Antibody Fv variants against a Pseudomonas DUF6957 family protein

Target, a DUF6957 family protein from Pseudomonas: MSQRFPQKPYCLIRDWTIFHIEVTADELSKVHATGQLPMVVFAHSVAEDSQGRFERGDWVRSTMCTSFNEGVLFETRNTVYALIGPGHEQPATLKEVFSFC

Starting Fv, numbered sequentially along each chain: VH: QVQLQQSGPRLVRPSQTLSLTCAISGDSINTDVQIWSWIRQSPSRGLEWLGRTYPLQSSQNDYAVSVKSRITVNPDTSRNQFTLQLNSVTPEDTALYYCAREPVKELPSPGFYFDYWGQGTLVTVSS VL: QSALTQPASVSGSPGQSITISCTGTSSDGVNINYVNWYQQHPDKAPKVLLYEVSKRASGVSSRFSGSKSGNTASLTISGLQAEDQADYHCSSIDSDLRVVFGGGTKLTVL

Here is the predicted structure of the unmutated complex.
């Protein structure tokens, strides 16, 4: 992980769900204009965080995806999330994603 | 450093529309999932949250029940700012108005607080 | 009538500890787990002190601490100082994610 992204923190996550944000064409253009994809990942369990920002077993919700590589590396502006084990994907609105507190 | 600079008229006549602008520097209105709010303060009601915009999905904006029928918050990504419009004002809308950033952090910190505030604009509604 | 109730005023002497309460009601759906605290000096915008009950905002002194019990969140200021004289506001969210503020507490340092 650190060799692929040496200057960006990584976070290993289990029991994850990728939320595909339901967007209109105009909204998608805004997302793409900032180098982002309309996706956020939620996980019930952090396995490891390279900077100790999250404790083992914490749940986490990412910010907007900037890259999703090989189906296992979910990258945001601040973090590379490594998706461990099985997970799910489903649509959501941005507001619905923020309601997971 | 993030700064929020407010502008807009300080005197509005009853039945008119109150319009305020919040210009953002040191941050981008549409970077990531940041959320932006308007809050007002008066001696009789204290601090009162009015509404928030989700700039990437402003159709999902939230507004306080008390003003829901009269309020619109609009992001303007090209000018890196957001506006408050409050229609059909009465003297009870006289207040000190603030814009604020509602950060959305990676959990376990869900970001239902306001870390940066504008300087405040005292708006008087009077004939 | 705010869904979050704070005392109108509290007072203390320099060096003492004081506590300000913020009580929700279950009928209003206010989530006490997301209570935030703001300090506001005269003619200034509020400044966040604590979020999510007990987490300190960046640069906030450890003299400010937070806790909850039942449906009440508390802000404790230890080692009270003259510059702590200000208004203090709590806030949280309801079940629709709308923000609710308490009525505010004026702290006087004697």
């Amino acid at each position: 992980m650190s060799q692929r992204f040496p200057q960006k923190p990584y976070c290993l996550i289990r029991d994850w769900t990728i939320f595909h944000i339901e967007v209109t064409a105009d909204e998608l253009s805004k997302v793409h204009a900032t180098g982002q994809l309309p996706m956020v990942v939620f996980a019930h369990s952090v396995a490891e965080d390279s900077q100790g920002r999250f404790e083992r077993g914490d749940w986490v919700r990412s910010t907007m995806c900037t890259s999703f590589n090989e189906g296992v590396l979910f990258e945001t502006r601040n973090t590379v999330y490594a998706l461990i084990g099985p997970g799910h994907e489903q649509p959501a609105t941005l507001k619905e994603v923020f309601s997971f507190c | 450093q993030v700064q929020l600079q407010q502008s807009g008229p300080r005197l509005v006549r009853p039945s008119q529309t109150l319009s305020l602008t919040c210009a953002i520097s040191g941050d981008s209105i549409n970077t990531d999932v940041q959320i932006w709010s308007w809050i007002r303060q008066s001696p009789s009601r204290g601090l009162e949250w009015l509404g928030r915009t989700y700039p990437l999905q402003s159709s999902q904006n939230d507004y306080a029940v008390s003003v829901k029928s009269r309020i619109t918050v609009n992001p303007d990504t090209s000018r890196n700012q957001f506006t408050l419009q409050l229609n059909s004002v009465t003297p009870e809308d006289t207040a000190l108005y603030y814009c604020a950033r509602e950060p959305v952090k990676e959990l376990p910190s869900p970001g239902f607080y306001f870390d940066y505030w504008g300087q405040g604009t005292l708006v008087t509604v009077s004939s | 009538q705010s869904a979050l109730t704070q005392p109108a005023s509290v007072s203390g002497s320099p060096g003492q500890s004081i506590t300000i309460s913020c009580t929700g009601t279950s009928s209003d759906g206010v989530n006490i787990n997301y209570v935030n605290w703001y300090q506001q000096h005269p003619d200034k915008a509020p400044k966040v002190l604590l979020y999510e009950v007990s987490k300190r905002a960046s640069g906030v002194s450890s003299r400010f601490s937070g806790s909850k019990s039942g449906n009440t969140a508390s802000l404790t200021i230890s080692g009270l100082q003259a510059e702590d004289q200000a208004d203090y506001h709590c806030s949280s969210i309801d079940s629709d994610l709308r923000v609710v503020f308490g009525g505010g507490t004026k702290l006087t340092v004697l």

The site on the target combines a hydrophobic patch (Met64, Leu94, Phe98) with a polar cluster (Arg53, Thr79, Tyr81), along with the charged Glu27, Arg61, Arg77 and Lys95. The heavy chain makes most of the contacts. All structures and binding effects here are predictions from modelled interfaces, not measurements. Each trial applies its swaps to the template, the best design so far.

Trial 1 introduces heavy-chain asparagine 30 to aspartate and leucine 56 to glycine, producing a predicted loss in binding. Heavy-chain Leu56 rests against target Lys30 and Val31, packing that glycine cannot supply, while residue 30 is marginal in either form. The missing side chain is the likelier cause.

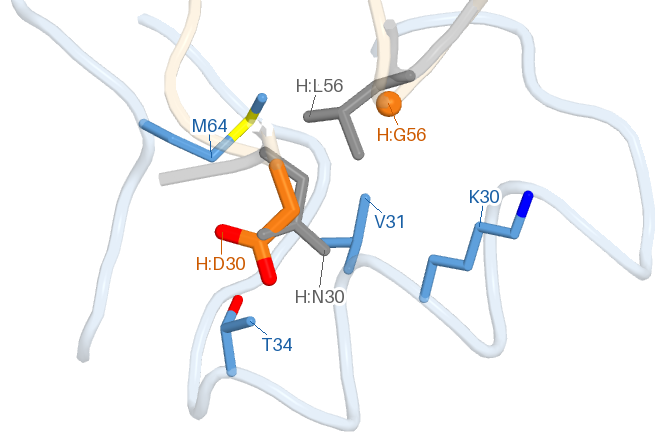
Heavy-chain leucine 56 to glycine and asparagine 30 to aspartate, with old side chains gray, new ones orange, and target Lys30, Val31 and Thr34 blue. Throughout, dashed lines are the polar contacts of just the one model drawn; the text follows the consensus of the predictions, so the two can differ.

In trial 2, predicted affinity after heavy-chain valine 104 to leucine and lysine 105 to aspartate is about unchanged. Leucine meets target Phe98 as valine does, and both lysine and aspartate only graze target Arg61, which may be why the charge reversal is tolerated. The template stays.

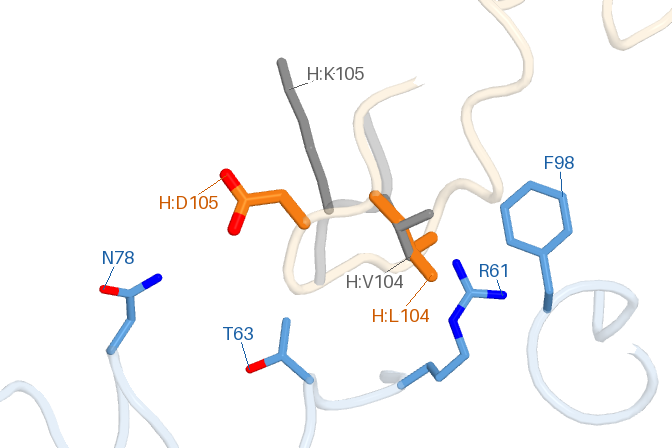
Heavy-chain valine 104 to leucine and lysine 105 to aspartate, with target Arg61, Thr63 and Phe98.

Trial 3 pairs heavy-chain aspartate 32 to tyrosine with proline 55 to aspartate, and the predicted outcome is essentially no change in affinity. The tyrosine lies against target Lys30 and Val31, whereas the aspartate it replaces makes only glancing contacts. Light-chain Tyr34 leaves target Cys101, perhaps offsetting this, and heavy-chain residue 55 has no lasting contact either way. Neither swap is kept.

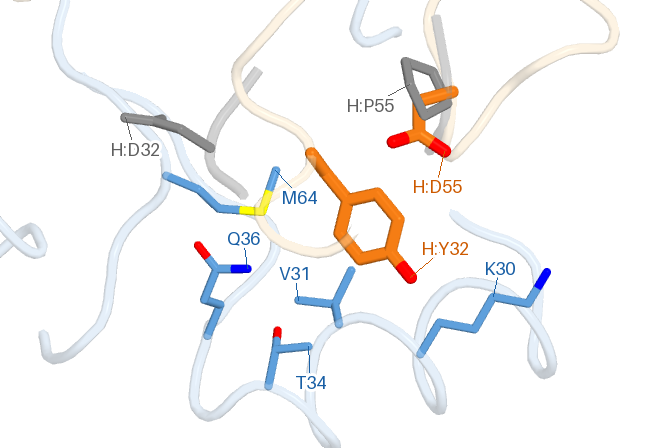
Heavy-chain aspartate 32 to tyrosine and proline 55 to aspartate, with the old binder overlaid on the new pose beside target Lys30, Val31 and Met64.

In trial 4, modelled binding with heavy-chain valine 33 to isoleucine and proline 110 to arginine surpasses that of the template. Isoleucine, one carbon larger, retains target Met64 and Phe98 and also reaches Leu94. Arginine keeps proline's contact with target Cys101 and adds a hydrogen bond to its backbone. Either the fuller packing or the new bond could account for the gain, and both swaps enter the template.

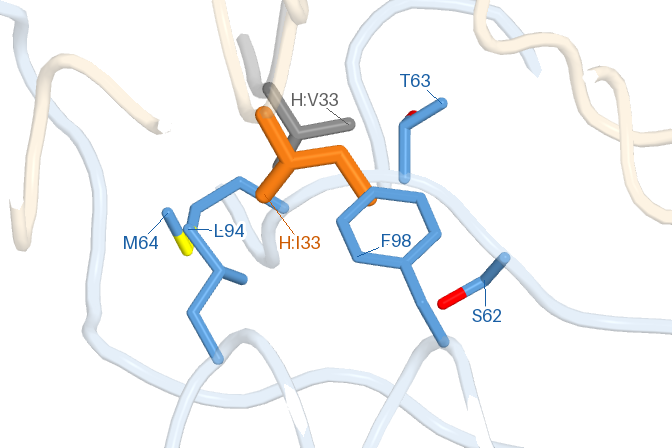
Heavy-chain valine 33 to isoleucine, with target Met64, Leu94 and Phe98.

If heavy-chain aspartate 32 to glycine and serine 109 to proline are applied, as in trial 5, binding is expected to go down. In the current template, heavy-chain Asp32 forms a salt bridge with target Arg77 and hydrogen bonds to target Thr63 and the Met64 backbone. Glycine gives all of these up. Proline fits against target Trp59, Val60 and Arg61 more closely than serine, apparently without making up the difference.

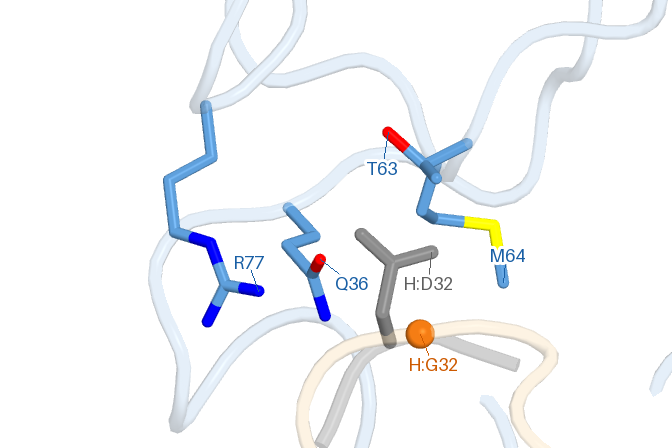
Heavy-chain aspartate 32 to glycine, with target Thr63, Met64 and Arg77.

In trial 6, computed affinity after heavy-chain leucine 56 to valine and leucine 107 to threonine is improved. Valine keeps target Val31 and trades Glu27 for Met64, plausibly a better partner for a nonpolar side chain. Threonine, like the leucine before it, only skims target Phe54, Trp59 and Arg61. Their effects cannot be separated, and both are carried forward.

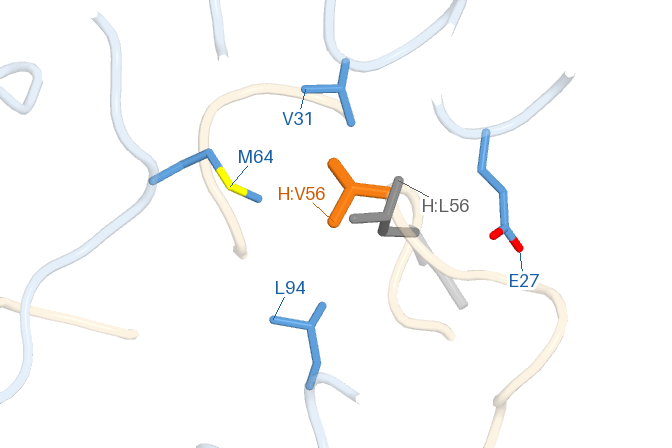
Heavy-chain leucine 56 to valine, with target Glu27, Val31 and Met64.

Trial 7 combines heavy-chain asparagine 30 to methionine with glutamate 106 to threonine, and the prediction is a loss of affinity. The glutamate hydrogen-bonds to target Thr63, Thr76, Thr79 and Tyr81, a network that threonine seems too short to reach. Methionine exchanges asparagine's bond to the target Lys30 backbone for packing along target Lys30, Val31 and Thr34, but this appears insufficient to compensate.

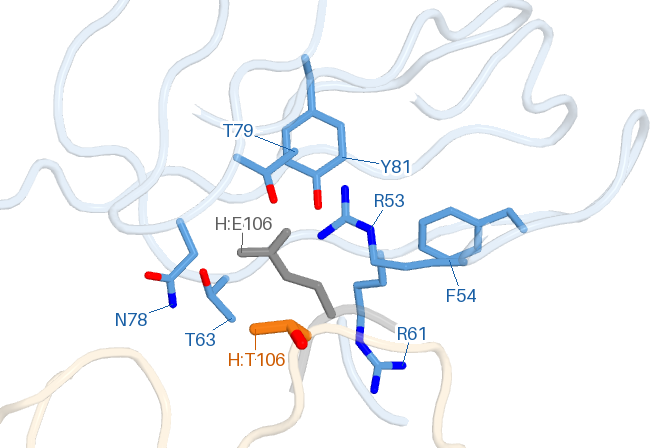
Heavy-chain glutamate 106 to threonine, with target Arg53, Thr63, Thr79 and Tyr81.

In trial 8, predicted binding with heavy-chain serine 58 to arginine and serine 59 to glycine trails far behind the template. Heavy-chain Ser59 holds target Glu27 through both its backbone and its hydroxyl, and glycine does neither. Arginine preserves its own position's backbone bond to that glutamate but brings positive charge close to target Lys30. Repulsion and lost bonds probably compound each other.

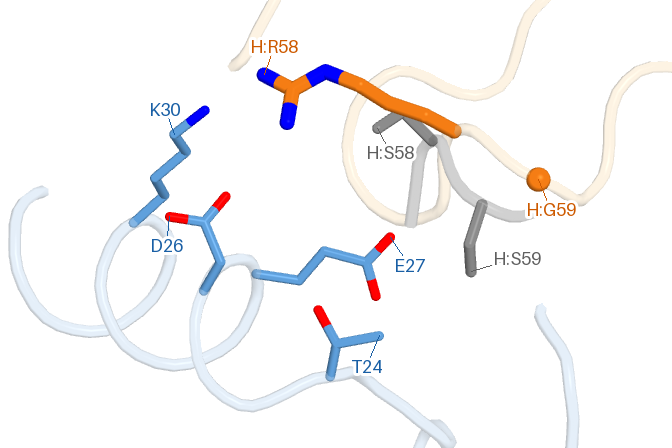
Heavy-chain serine 58 to arginine and serine 59 to glycine, with target Glu27 and Lys30.

Introduced in trial 9, heavy-chain isoleucine 33 to lysine and light-chain aspartate 96 to glycine produce a large loss in modelled binding. The lysine abandons isoleucine's contacts with target Met64, Leu94 and Phe98 and lies against target Thr63, near the like-charged Arg77. Light-chain residue 96 also loses its backbone hydrogen bond to target Lys95, so both swaps may contribute.

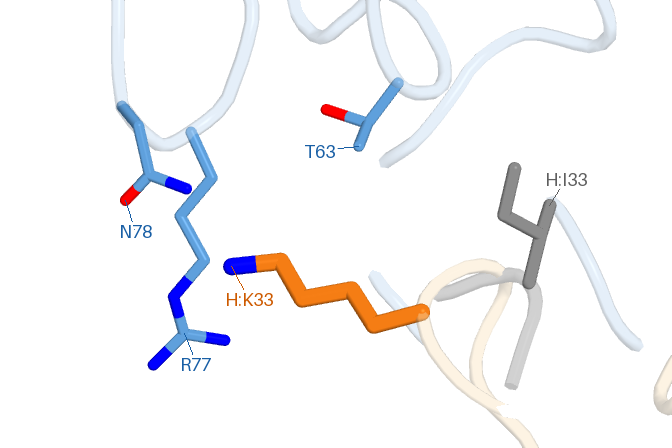
Heavy-chain isoleucine 33 to lysine, with the old binder overlaid on the new pose beside target Thr63, Arg77 and Asn78.

In trial 10, expected affinity after heavy-chain threonine 31 to serine and threonine 107 to glycine is improved. Glycine replaces a loose contact with a backbone-to-backbone hydrogen bond to target Arg61. The heavy-chain Ser109 backbone also bonds to that arginine, and heavy-chain Glu106 gains a salt bridge with target Arg53 while releasing Thr63. Glycine's flexibility may let the loop settle, though it is not tested alone. Heavy-chain residue 31 mostly withdraws from target Arg77. Both swaps join the template.

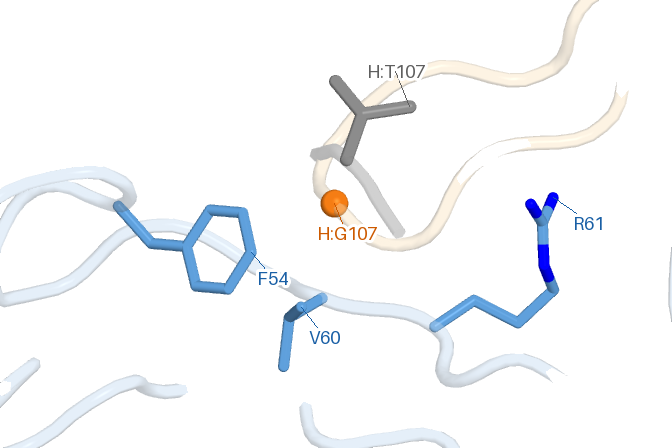
Heavy-chain threonine 107 to glycine, with target Phe54, Val60 and Arg61.

Trial 11 takes heavy-chain lysine 105 to glutamine and glutamate 106 to valine, with a predicted loss of affinity. Glutamine keeps the backbone bond to target Arg61. Valine still touches target Phe54 but cannot reproduce the salt bridge to Arg53 or the hydrogen bonds to Thr79 and Tyr81, which is the probable cost.

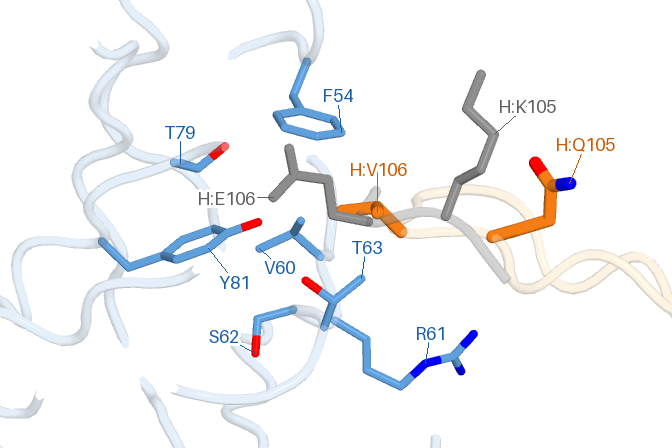
Heavy-chain glutamate 106 to valine and lysine 105 to glutamine, with target Phe54, Arg61, Thr79 and Tyr81.

In trial 12, computed binding with heavy-chain asparagine 30 to aspartate and glycine 107 to aspartate falls short of the template. Heavy-chain residue 30 stays peripheral, while residues 107 and 109 lose their backbone bonds to target Arg61. This fits the idea that a side chain at 107 hinders the loop's close approach.

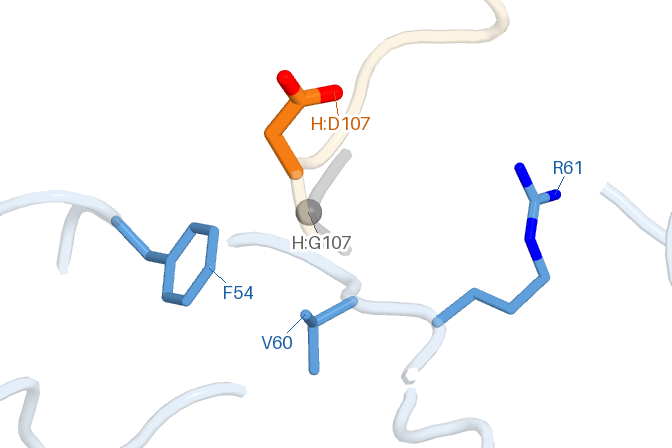
Heavy-chain glycine 107 to aspartate, with target Phe54, Val60 and Arg61.

If heavy-chain valine 56 to tyrosine and serine 59 to lysine are applied, as in trial 13, binding is predicted to go down. Tyrosine reaches target Lys30, Val31 and Thr34 but gives up valine's contact with Leu94. Lysine finds no stable partner, and heavy-chain residues 58 and 59 both release target Glu27. The bulkier pair may displace this loop.

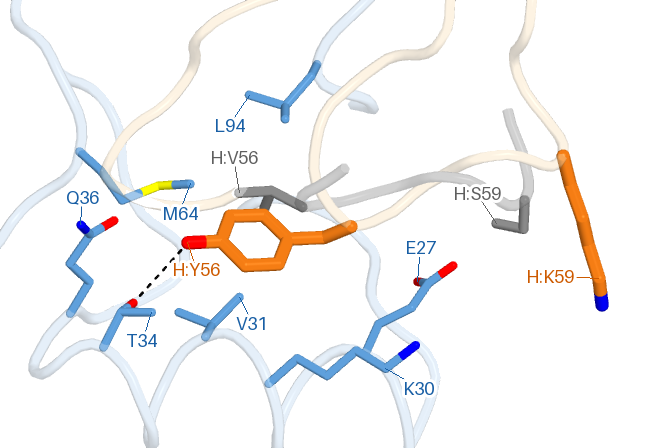
Heavy-chain valine 56 to tyrosine and serine 59 to lysine, with target Glu27, Lys30, Thr34 and Leu94.

Introduced in trial 14, heavy-chain serine 31 to aspartate and isoleucine 33 to leucine produce no net change in predicted binding. The salt bridge with target Arg77 passes from heavy-chain Asp32 to Asp31, and leucine keeps target Met64 and Phe98 while trading Leu94 for Thr63. These look like even exchanges. Heavy-chain Ser59 loses its bonds to target Glu27, and the contacts do not explain why no penalty follows. The template stays.

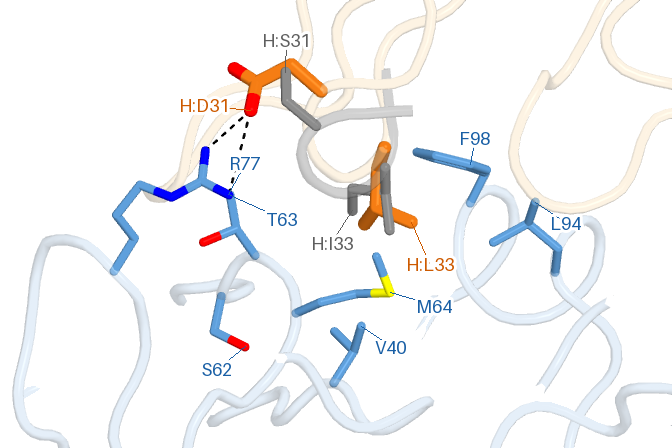
Heavy-chain isoleucine 33 to leucine and serine 31 to aspartate, with target Met64, Arg77, Leu94 and Phe98.

In trial 15, modelled affinity after heavy-chain valine 104 to methionine and glutamate 106 to leucine is reduced. Leucine preserves glutamate's packing against target Phe54 and Ser62 but not its polar bonds to Arg53, Thr79 and Tyr81, suggesting that bulk alone is not enough. Methionine shifts from target Phe98 to Arg61, which may add to the loss.

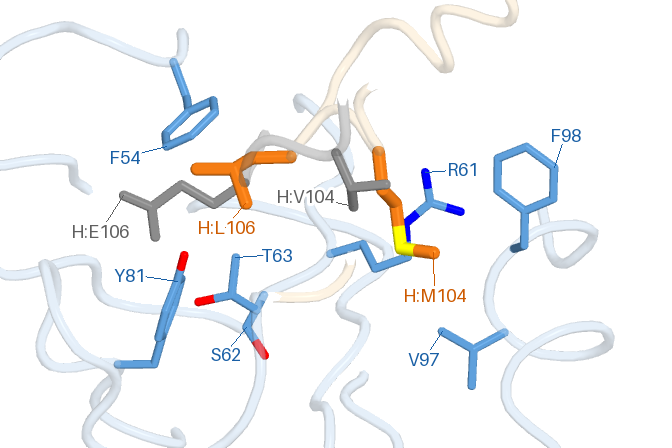
Heavy-chain glutamate 106 to leucine and valine 104 to methionine, with target Phe54, Arg61, Tyr81 and Phe98.

The best design overall comes from trial 10. It differs from the start by heavy-chain Ser31, Ile33, Val56, Gly107 and Arg110, has a confidently modelled interface, and is predicted to bind far better.

Final Fv: VH: QVQLQQSGPRLVRPSQTLSLTCAISGDSINSDIQIWSWIRQSPSRGLEWLGRTYPVQSSQNDYAVSVKSRITVNPDTSRNQFTLQLNSVTPEDTALYYCAREPVKEGPSRGFYFDYWGQGTLVTVSS VL: QSALTQPASVSGSPGQSITISCTGTSSDGVNINYVNWYQQHPDKAPKVLLYEVSKRASGVSSRFSGSKSGNTASLTISGLQAEDQADYHCSSIDSDLRVVFGGGTKLTVL

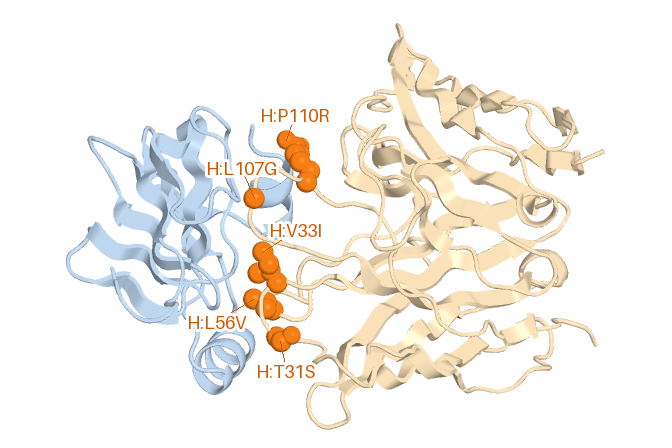
The whole final complex, with the target pale blue, the binder pale orange, and side chains that differ from the start as orange spheres.

The predictions favor a binder that covers target Met64, Leu94 and Phe98 with nonpolar side chains. On the heavy chain, that means isoleucine or leucine at 33, a compact valine at 56, and valine or leucine at 104, supported by Ile35, Tyr54 and Phe112, with light-chain Leu97 alongside. They also favor heavy-chain Glu106 in the target's polar cluster, and heavy-chain Gly107, whose backbone pairs with target Arg61. Elsewhere, the favored design matches heavy-chain Asp32 to target Arg77, heavy-chain Asp62 to target Lys95, heavy-chain Ser58 and Ser59 to target Glu27, and heavy-chain Gln57 and Arg110 to the target backbone.

On the heavy chain, the predictions argue against short or nonpolar replacements at 106, glycine at 32 or 56, bulky residues at 56 and 59 together, and positive charge at 33 or 58, where the target is already basic. Because every trial changes two residues, each preference at a single position remains an inference.